A minibinder against a YraN family protein from Oceanospirillum

The starting design is a 68-residue minibinder that lays its sheet against a helix of the target, a YraN family protein from Oceanospirillum, and pairs its third strand with a target strand.

Target sequence: MTSPTQKAGYKAEDEAESYLISHGLTALERNVHFKTGELDLIMQDRDTLVFVEVRYRKNKRFGSPAETVTRSKQEKLIRSALLYCQKNNITSPWRIDVVAINDNPNSVAREISWIPSAVTA

Starting binder: MKKKRRLEGIIYYDPKKKTYYIFVKRNGKWFYEFYGENELDKIEEDYNVPVKKLDKKPNIYKFTFEEE

In silico complex, binder last:
């Protein structure tokens, strides 16, 4: 292993999941597909089910932060989360978080930001 | 005289991937790197965490270290 940096996109979900586990969440499922979209990570935070949208950006100097989610994507995430809850008979609280990873090629360390409840209905 | 800062971090060992994730909080932001099992000397050098503790493959291990 010559570098801790890996291919962009493939590993962002692993890194986001590991970050959330290190902060006390438990991993349940990944990459759950619906016609409305895909749920990247599904985690548990105490009594609350957490759907996590993972955003990754490899750039030197770009505009929007990776944590910004378009309104269209927000609607798709909400719809997919509701379908998951219906399919699995979820009666507990749930929320949608964003984890954003910003990879700067001039640094060996990646920045990671966790925005709880980033998407609200 | 320049003083070093004391920073907080978390080491998470993922047994499925055999990987150490090192999360460090700097100026209110979180950063991370990851290392394989053959890189414990680098973790000790970078973060001043003894190899003996890393060999225990801690699930979640909170630590502090100094950085300029």
């Amino acid at each position: 292993m010559t570098s801790p940096t890996q291919k962009a996109g493939y590993k962002a979900e692993d890194e986001a999941e590991s970050y959330l586990i290190s902060h006390g969440l438990t991993a349940l499922e990944r990459n759950v597909h619906f016609k409305t979209g895909e749920l990247d990570l599904i985690m548990q935070d105490r009594d609350t089910l957490v759907f996590v949208e993972v955003r990754y950006r490899k750039n030197k100097r770009f505009g929007s932060p990776a944590e910004t989610v378009t309104r269209s994507k927000q609607e798709k995430l909400i719809r997919s989360a509701l379908l998951y809850c219906q399919k699995n008979n979820i009666t507990s609280p749930w929320r949608i978080d964003v984890v954003a990873i910003n990879d700067n090629p001039n640094s060996v360390a990646r920045e990671i930001s966790w925005i709880p409840s980033a998407v609200t209905a | 005289m320049k003083k070093k800062r004391r920073l907080e971090g978390i080491i998470y060992y993922d047994p499925k991937k055999k990987t150490y994730y090192i999360f460090v909080k700097r100026n209110g932001k979180w950063f991370y790197e990851f290392y394989g099992e053959n890189e414990l000397d680098k973790i000790e050098e970078d973060y001043n965490v003894p190899v003996k503790k890393l060999d225990k493959k801690p699930n979640i291990y909170k630590f502090t270290f100094e950085e300029e």

The binder's W30 and Y32 make that pairing through backbone hydrogen bonds to target I112 and R110. Binder Y12, Y21 and F23 rest on the helix around target S18, and binder K17 forms a salt bridge with target D14. All structures and outcomes here are computed predictions, plausible but untested by experiment. Each trial alters the parent, meaning the best design so far.

We begin with F31P, in the third strand, which the calculation strongly disfavors. Binder F31 lies against target R110 and E111, while the proline variant has no reliable placement. Proline lacks a backbone NH and fits poorly in strands, so it probably distorts the segment that pairs with the target.

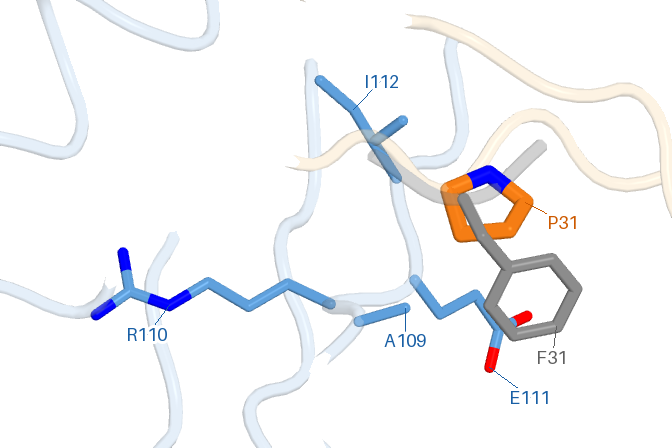
F31P laid onto the parent's pose, with the old side chain gray, the new one orange, and target A109, R110, E111 and I112 blue. Throughout, dashed lines are the polar contacts of just the one model drawn; the description keeps to bonds found in a majority of the models.

With F34E, farther along that strand, computed binding drops sharply. The phenylalanine touches target T5 and Q6, and with glutamate the binder's position becomes uncertain. A charged side chain may be a poor substitute for the nonpolar ring.

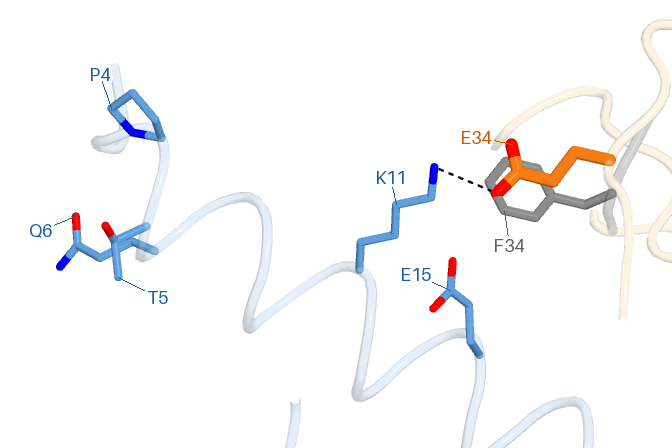
F34E with target T5, Q6, K11 and E15.

Combining F23M and F34V makes the modelled interaction much weaker. Binder F23, on the second strand, covers target S18, Y19 and S22, while F34 meets target T5 and Q6. Both replacements stay hydrophobic, yet no dependable complex emerges. Ring shape may matter at either site or both.

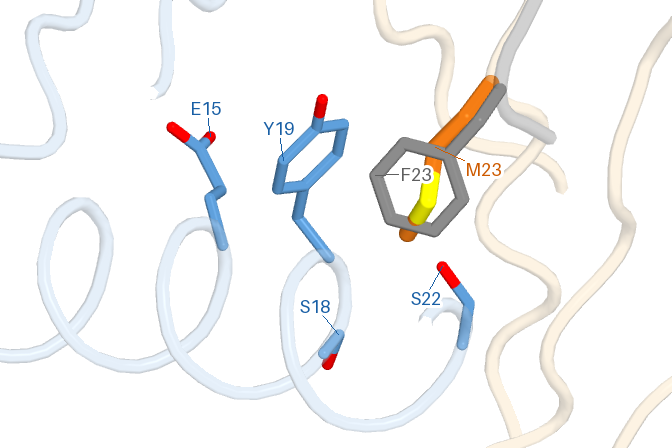
F23M with target E15, S18, Y19 and S22.

Next, W30H with Y32K is predicted to be very damaging. In the parent, W30 hydrogen-bonds to target Y19 and leans on target H23, while Y32 hydrogen-bonds to target E15 and nestles against I101, R110 and I112. The variant cannot be placed with confidence. A smaller ring and a flexible, charged chain presumably fail to replace this aromatic surface.

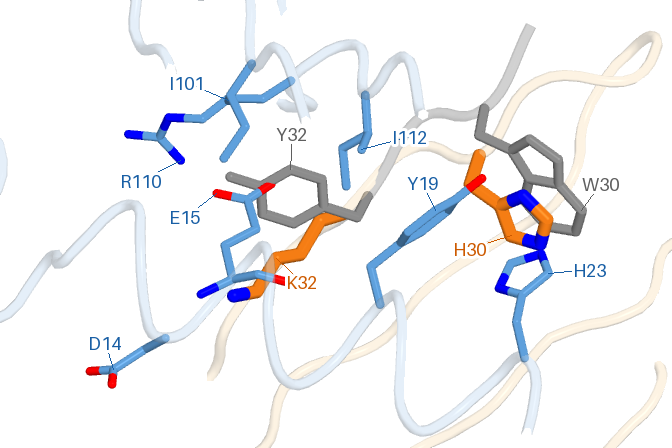
W30H and Y32K with target E15, Y19, H23, I101, R110 and I112.

F31M is predicted to be tolerated, with essentially no change, and the starting design remains the parent. Methionine keeps the ring's contacts with target R110 and E111 and reaches target F62, though binder Y32 loses touch with target I101. Position 31 apparently can do without a ring if the residue suits a strand.

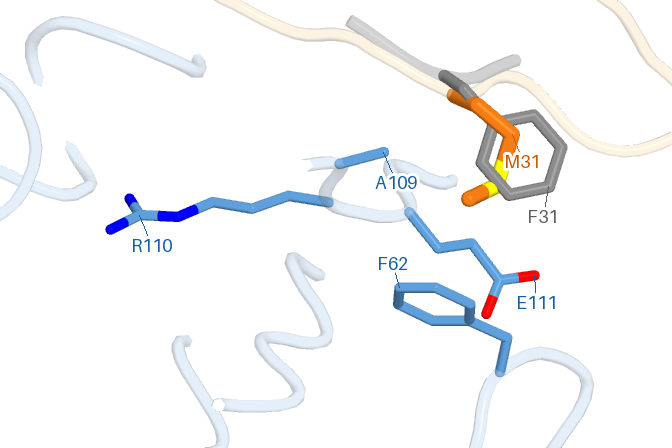
F31M with target F62, R110 and E111.

In the binder's helix, E45G and D46V together raise computed binding, and both are carried forward. Neither position touches the target consistently before or after, so contacts do not explain the gain. Removing negative charge could affect the binder's own fold, but that is conjecture.

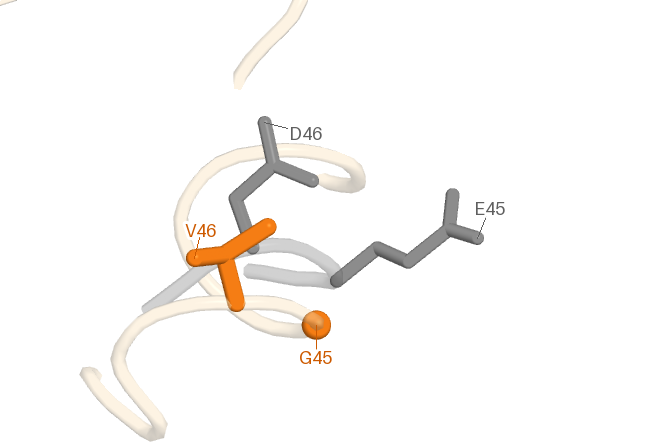
E45G and D46V, with no target residue near enough to draw.

On this new parent, Y21R plus E33I is heavily disfavored by the calculation. Binder Y21 lies over target E15 and S18, and binder E33 against the target loop at V108 and A109. The variant has no trustworthy pose. Arginine might seem a natural partner for target E15, but losing the flat ring, changing the loop contact, or both may cost more.

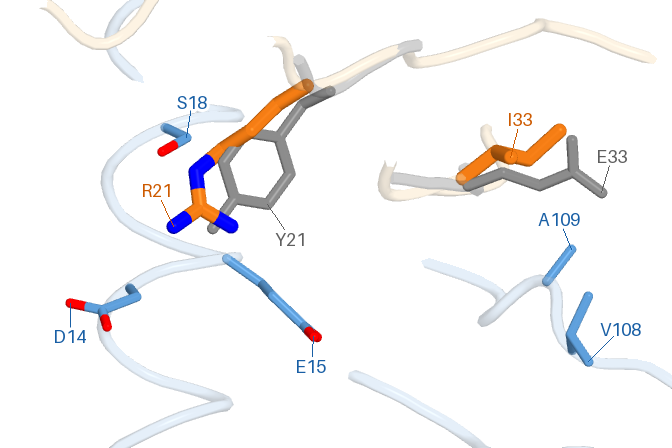
Y21R and E33I with target E15, S18, V108 and A109.

When Y12H accompanies F23L, the modelled interaction gets far weaker. From the first strand, binder Y12 covers target S18 and I21, beside the patch held by binder F23. No convincing arrangement is found for the variant, perhaps because the smaller side chains cover too little of the helix.

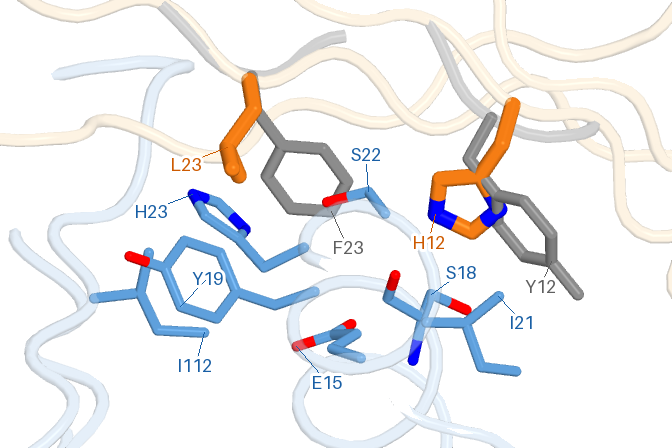
Y12H and F23L laid onto the parent's pose, with target S18, Y19, I21 and S22.

The exchange of F31Y and Y32F lowers computed binding. Binder F32 preserves the packing and backbone pairing but lacks the hydroxyl that bonds to target E15. Binder Y31 keeps target R110 and E111 but loses F62, which F31 touches in this parent, and binder E33 slips off target V108. The missing hydrogen bond is a plausible cause, though neither mutation is tested alone.

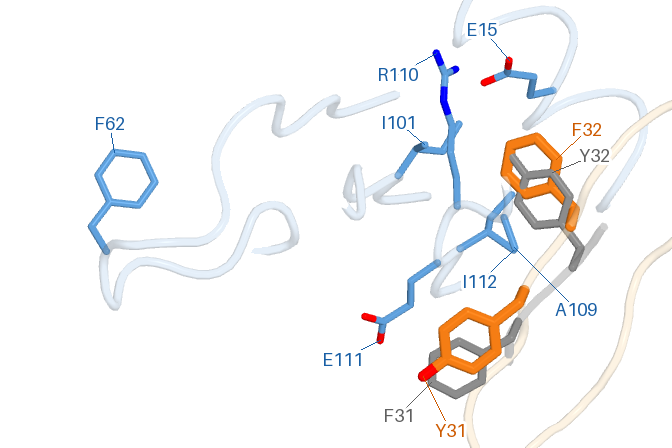
F31Y and Y32F with target E15, F62, R110 and E111.

P58E in a binder loop, with Y61L in the fourth strand, is predicted to be advantageous, and the pair joins the parent. Neither the old nor the new residues make lasting contact with the target, so the interface offers no direct explanation.

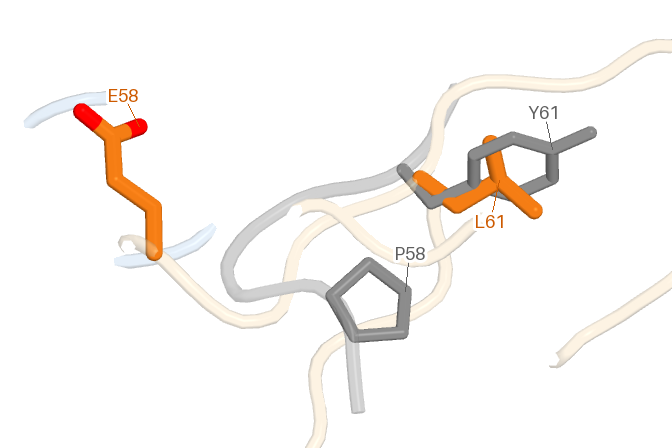
P58E and Y61L, with the old binder laid onto the new pose and no target residue close enough to show.

Now come I10A and F34Y, and computed binding falls steeply. In the first strand, binder I10 sits against target S22 and H23, whereas alanine only grazes S22. Binder F34 just brushes target K7 and E15 in this parent, and tyrosine settles against target Y10 instead. Lost hydrophobic bulk, the added hydroxyl, or both could be responsible.

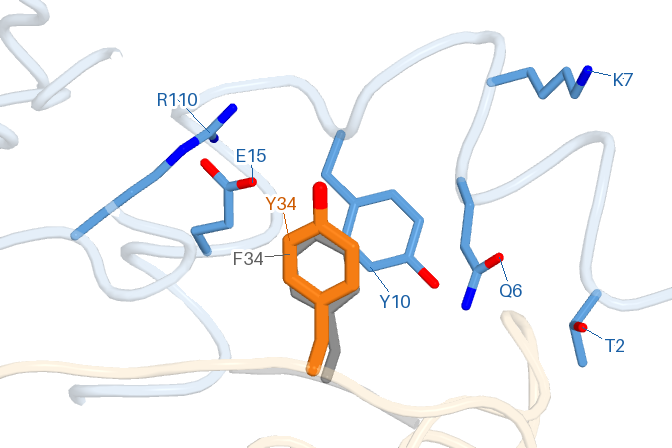
F34Y with target K7, Y10, E15 and R110.

Y12L on its own weakens the modelled interaction. Leucine retains the contact with target I21 but trades S18 for S22. The branched chain seems to cover this part of the helix less well than the longer, flat tyrosine.

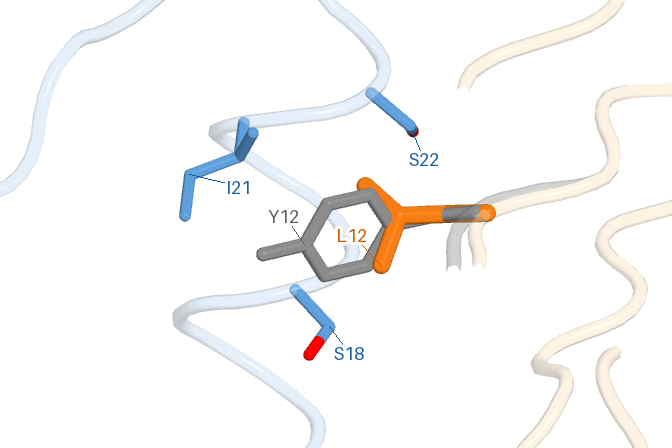
Y12L with target S18, I21 and S22.

Back in the binder's helix, V49E is strongly favored by the calculation and becomes part of the parent. Neither valine nor glutamate holds a contact with the target. Elsewhere, binder F34 gains packing against target R110, and binder K17 stops packing against target D14 while keeping its salt bridge. The effect may be indirect, and these shifts do not clearly account for its size.

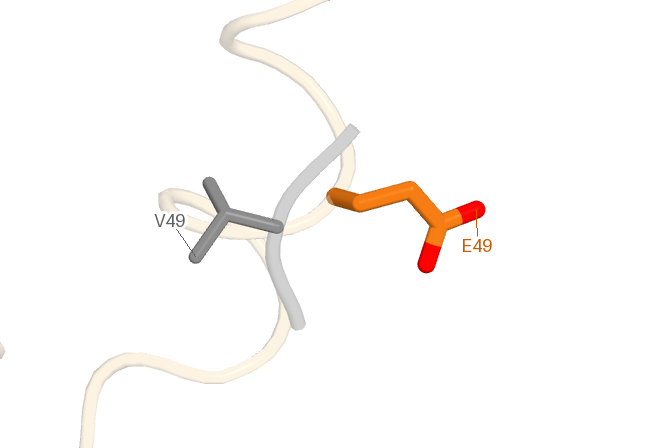
V49E, with no target residue within drawing range.

Y12Q together with F34H is predicted to be severely damaging. Binder Q12 hydrogen-bonds to target S18 and touches S22, but gives up I21. Binder H34 hydrogen-bonds to target E15 in place of the phenylalanine's packing on E15 and R110. The new polar bonds apparently do not repay the lost packing, perhaps because these groups already bond well to water.

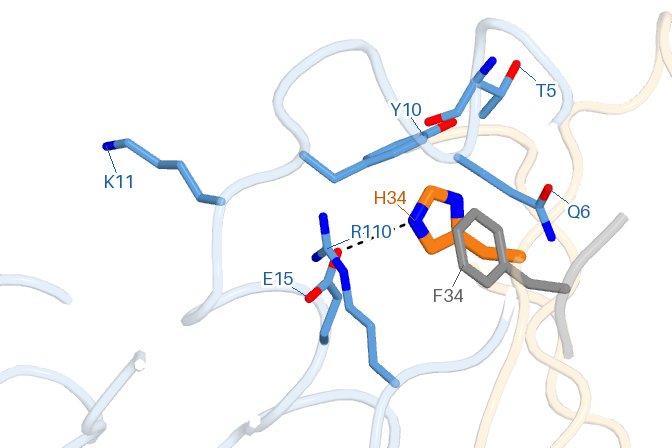
F34H with target Y10, K11, E15 and R110.

With I10L and K29E, the modelled interaction becomes much weaker. Binder L10 keeps the contact with target S22 and adds H23. On the third strand, binder K29 lightly touches target E111, and its replacement puts a negative charge beside that glutamate. Repulsion is a reasonable suspect, although the leucine may contribute.

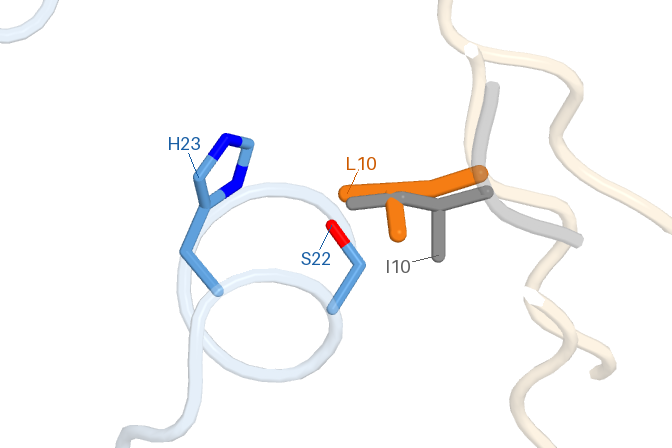
I10L with target S22 and H23.

W30L paired with I60L sends computed binding far down. Binder L30 retains the backbone bond to target I112 and packs against I112 and Y19, but loses the hydrogen bond to Y19 and the contact with H23. Binder I60 rests on target I21, whereas L60 merely skims S22. Binder F23 also lets go of target S22, and binder F31 of target R110, suggesting that the pair loosens the wider interface.

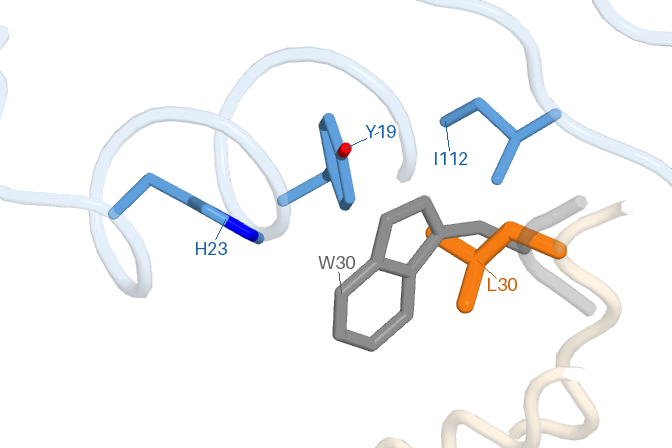
W30L with target Y19, H23 and I112.

The single mutation Y21T is strongly disfavored by the calculation. The tyrosine spans target E15 and S18, and without it the binder finds no reliable position. Threonine suits a strand and has a hydroxyl, so the missing ingredient is probably the ring's reach and breadth.

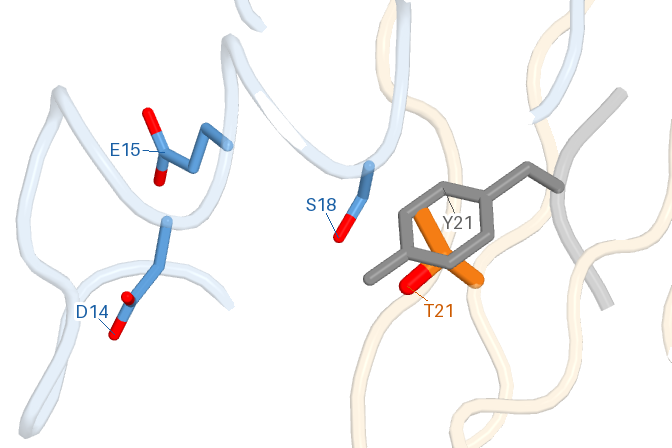
Y21T with target D14, E15 and S18.

F23H is predicted to do great damage. Where phenylalanine covers target S18, Y19 and S22, histidine keeps only Y19, and binder F34 loses target R110. Binder K17 regains packing on target D14, while binder K29 forms a salt bridge with target E111 but approaches the like-charged target K60. A smaller, polar ring appears ill suited to this patch of helix.

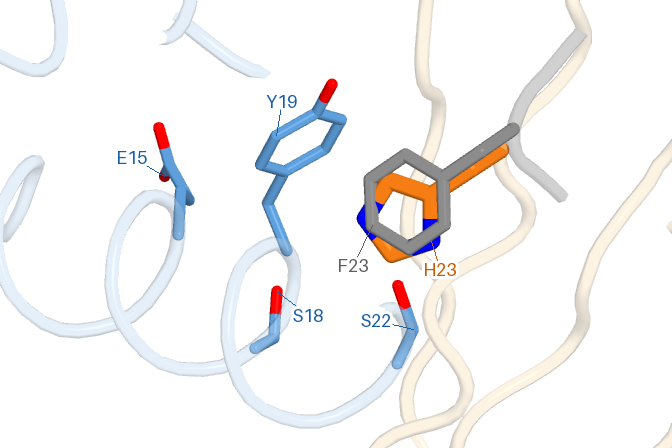
F23H with target E15, S18, Y19 and S22.

The best design overall carries E45G, D46V, V49E, P58E and Y61L. Its computed binding is far above that of the start, and its interface is modelled with confidence.

Final binder: MKKKRRLEGIIYYDPKKKTYYIFVKRNGKWFYEFYGENELDKIEGVYNEPVKKLDKKENILKFTFEEE

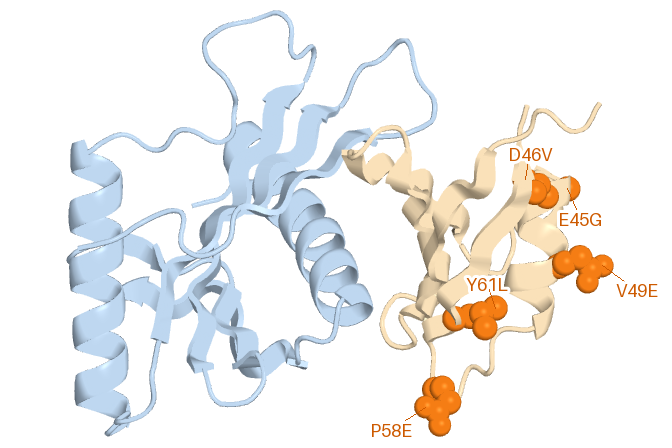
The final complex, with the target pale blue, the binder pale orange, and side chains that differ from the start as orange spheres.

So what does this target want? The predictions favor a binder strand paired with target R110 to I112, carrying tryptophan at 30 and tyrosine at 32 to combine packing with hydrogen bonds to target Y19 and E15. Over the target helix, they favor broad aromatic side chains at binder Y12, Y21 and F23, each supported by a single mutation. They also prefer phenylalanine at binder 34, while 31 accepts methionine as well as phenylalanine. Binder I10, K17, E33 and I60 complete the interface, though their individual importance is untested.

The predictions argue against proline in the pairing strand, shrinking the rings that cover the helix, glutamate at binder 34 and, less certainly, negative charge beside target E111. Every predicted gain comes from positions with no steady target contact, so the calculations favor preserving the aromatic face while exploring the scaffold around it.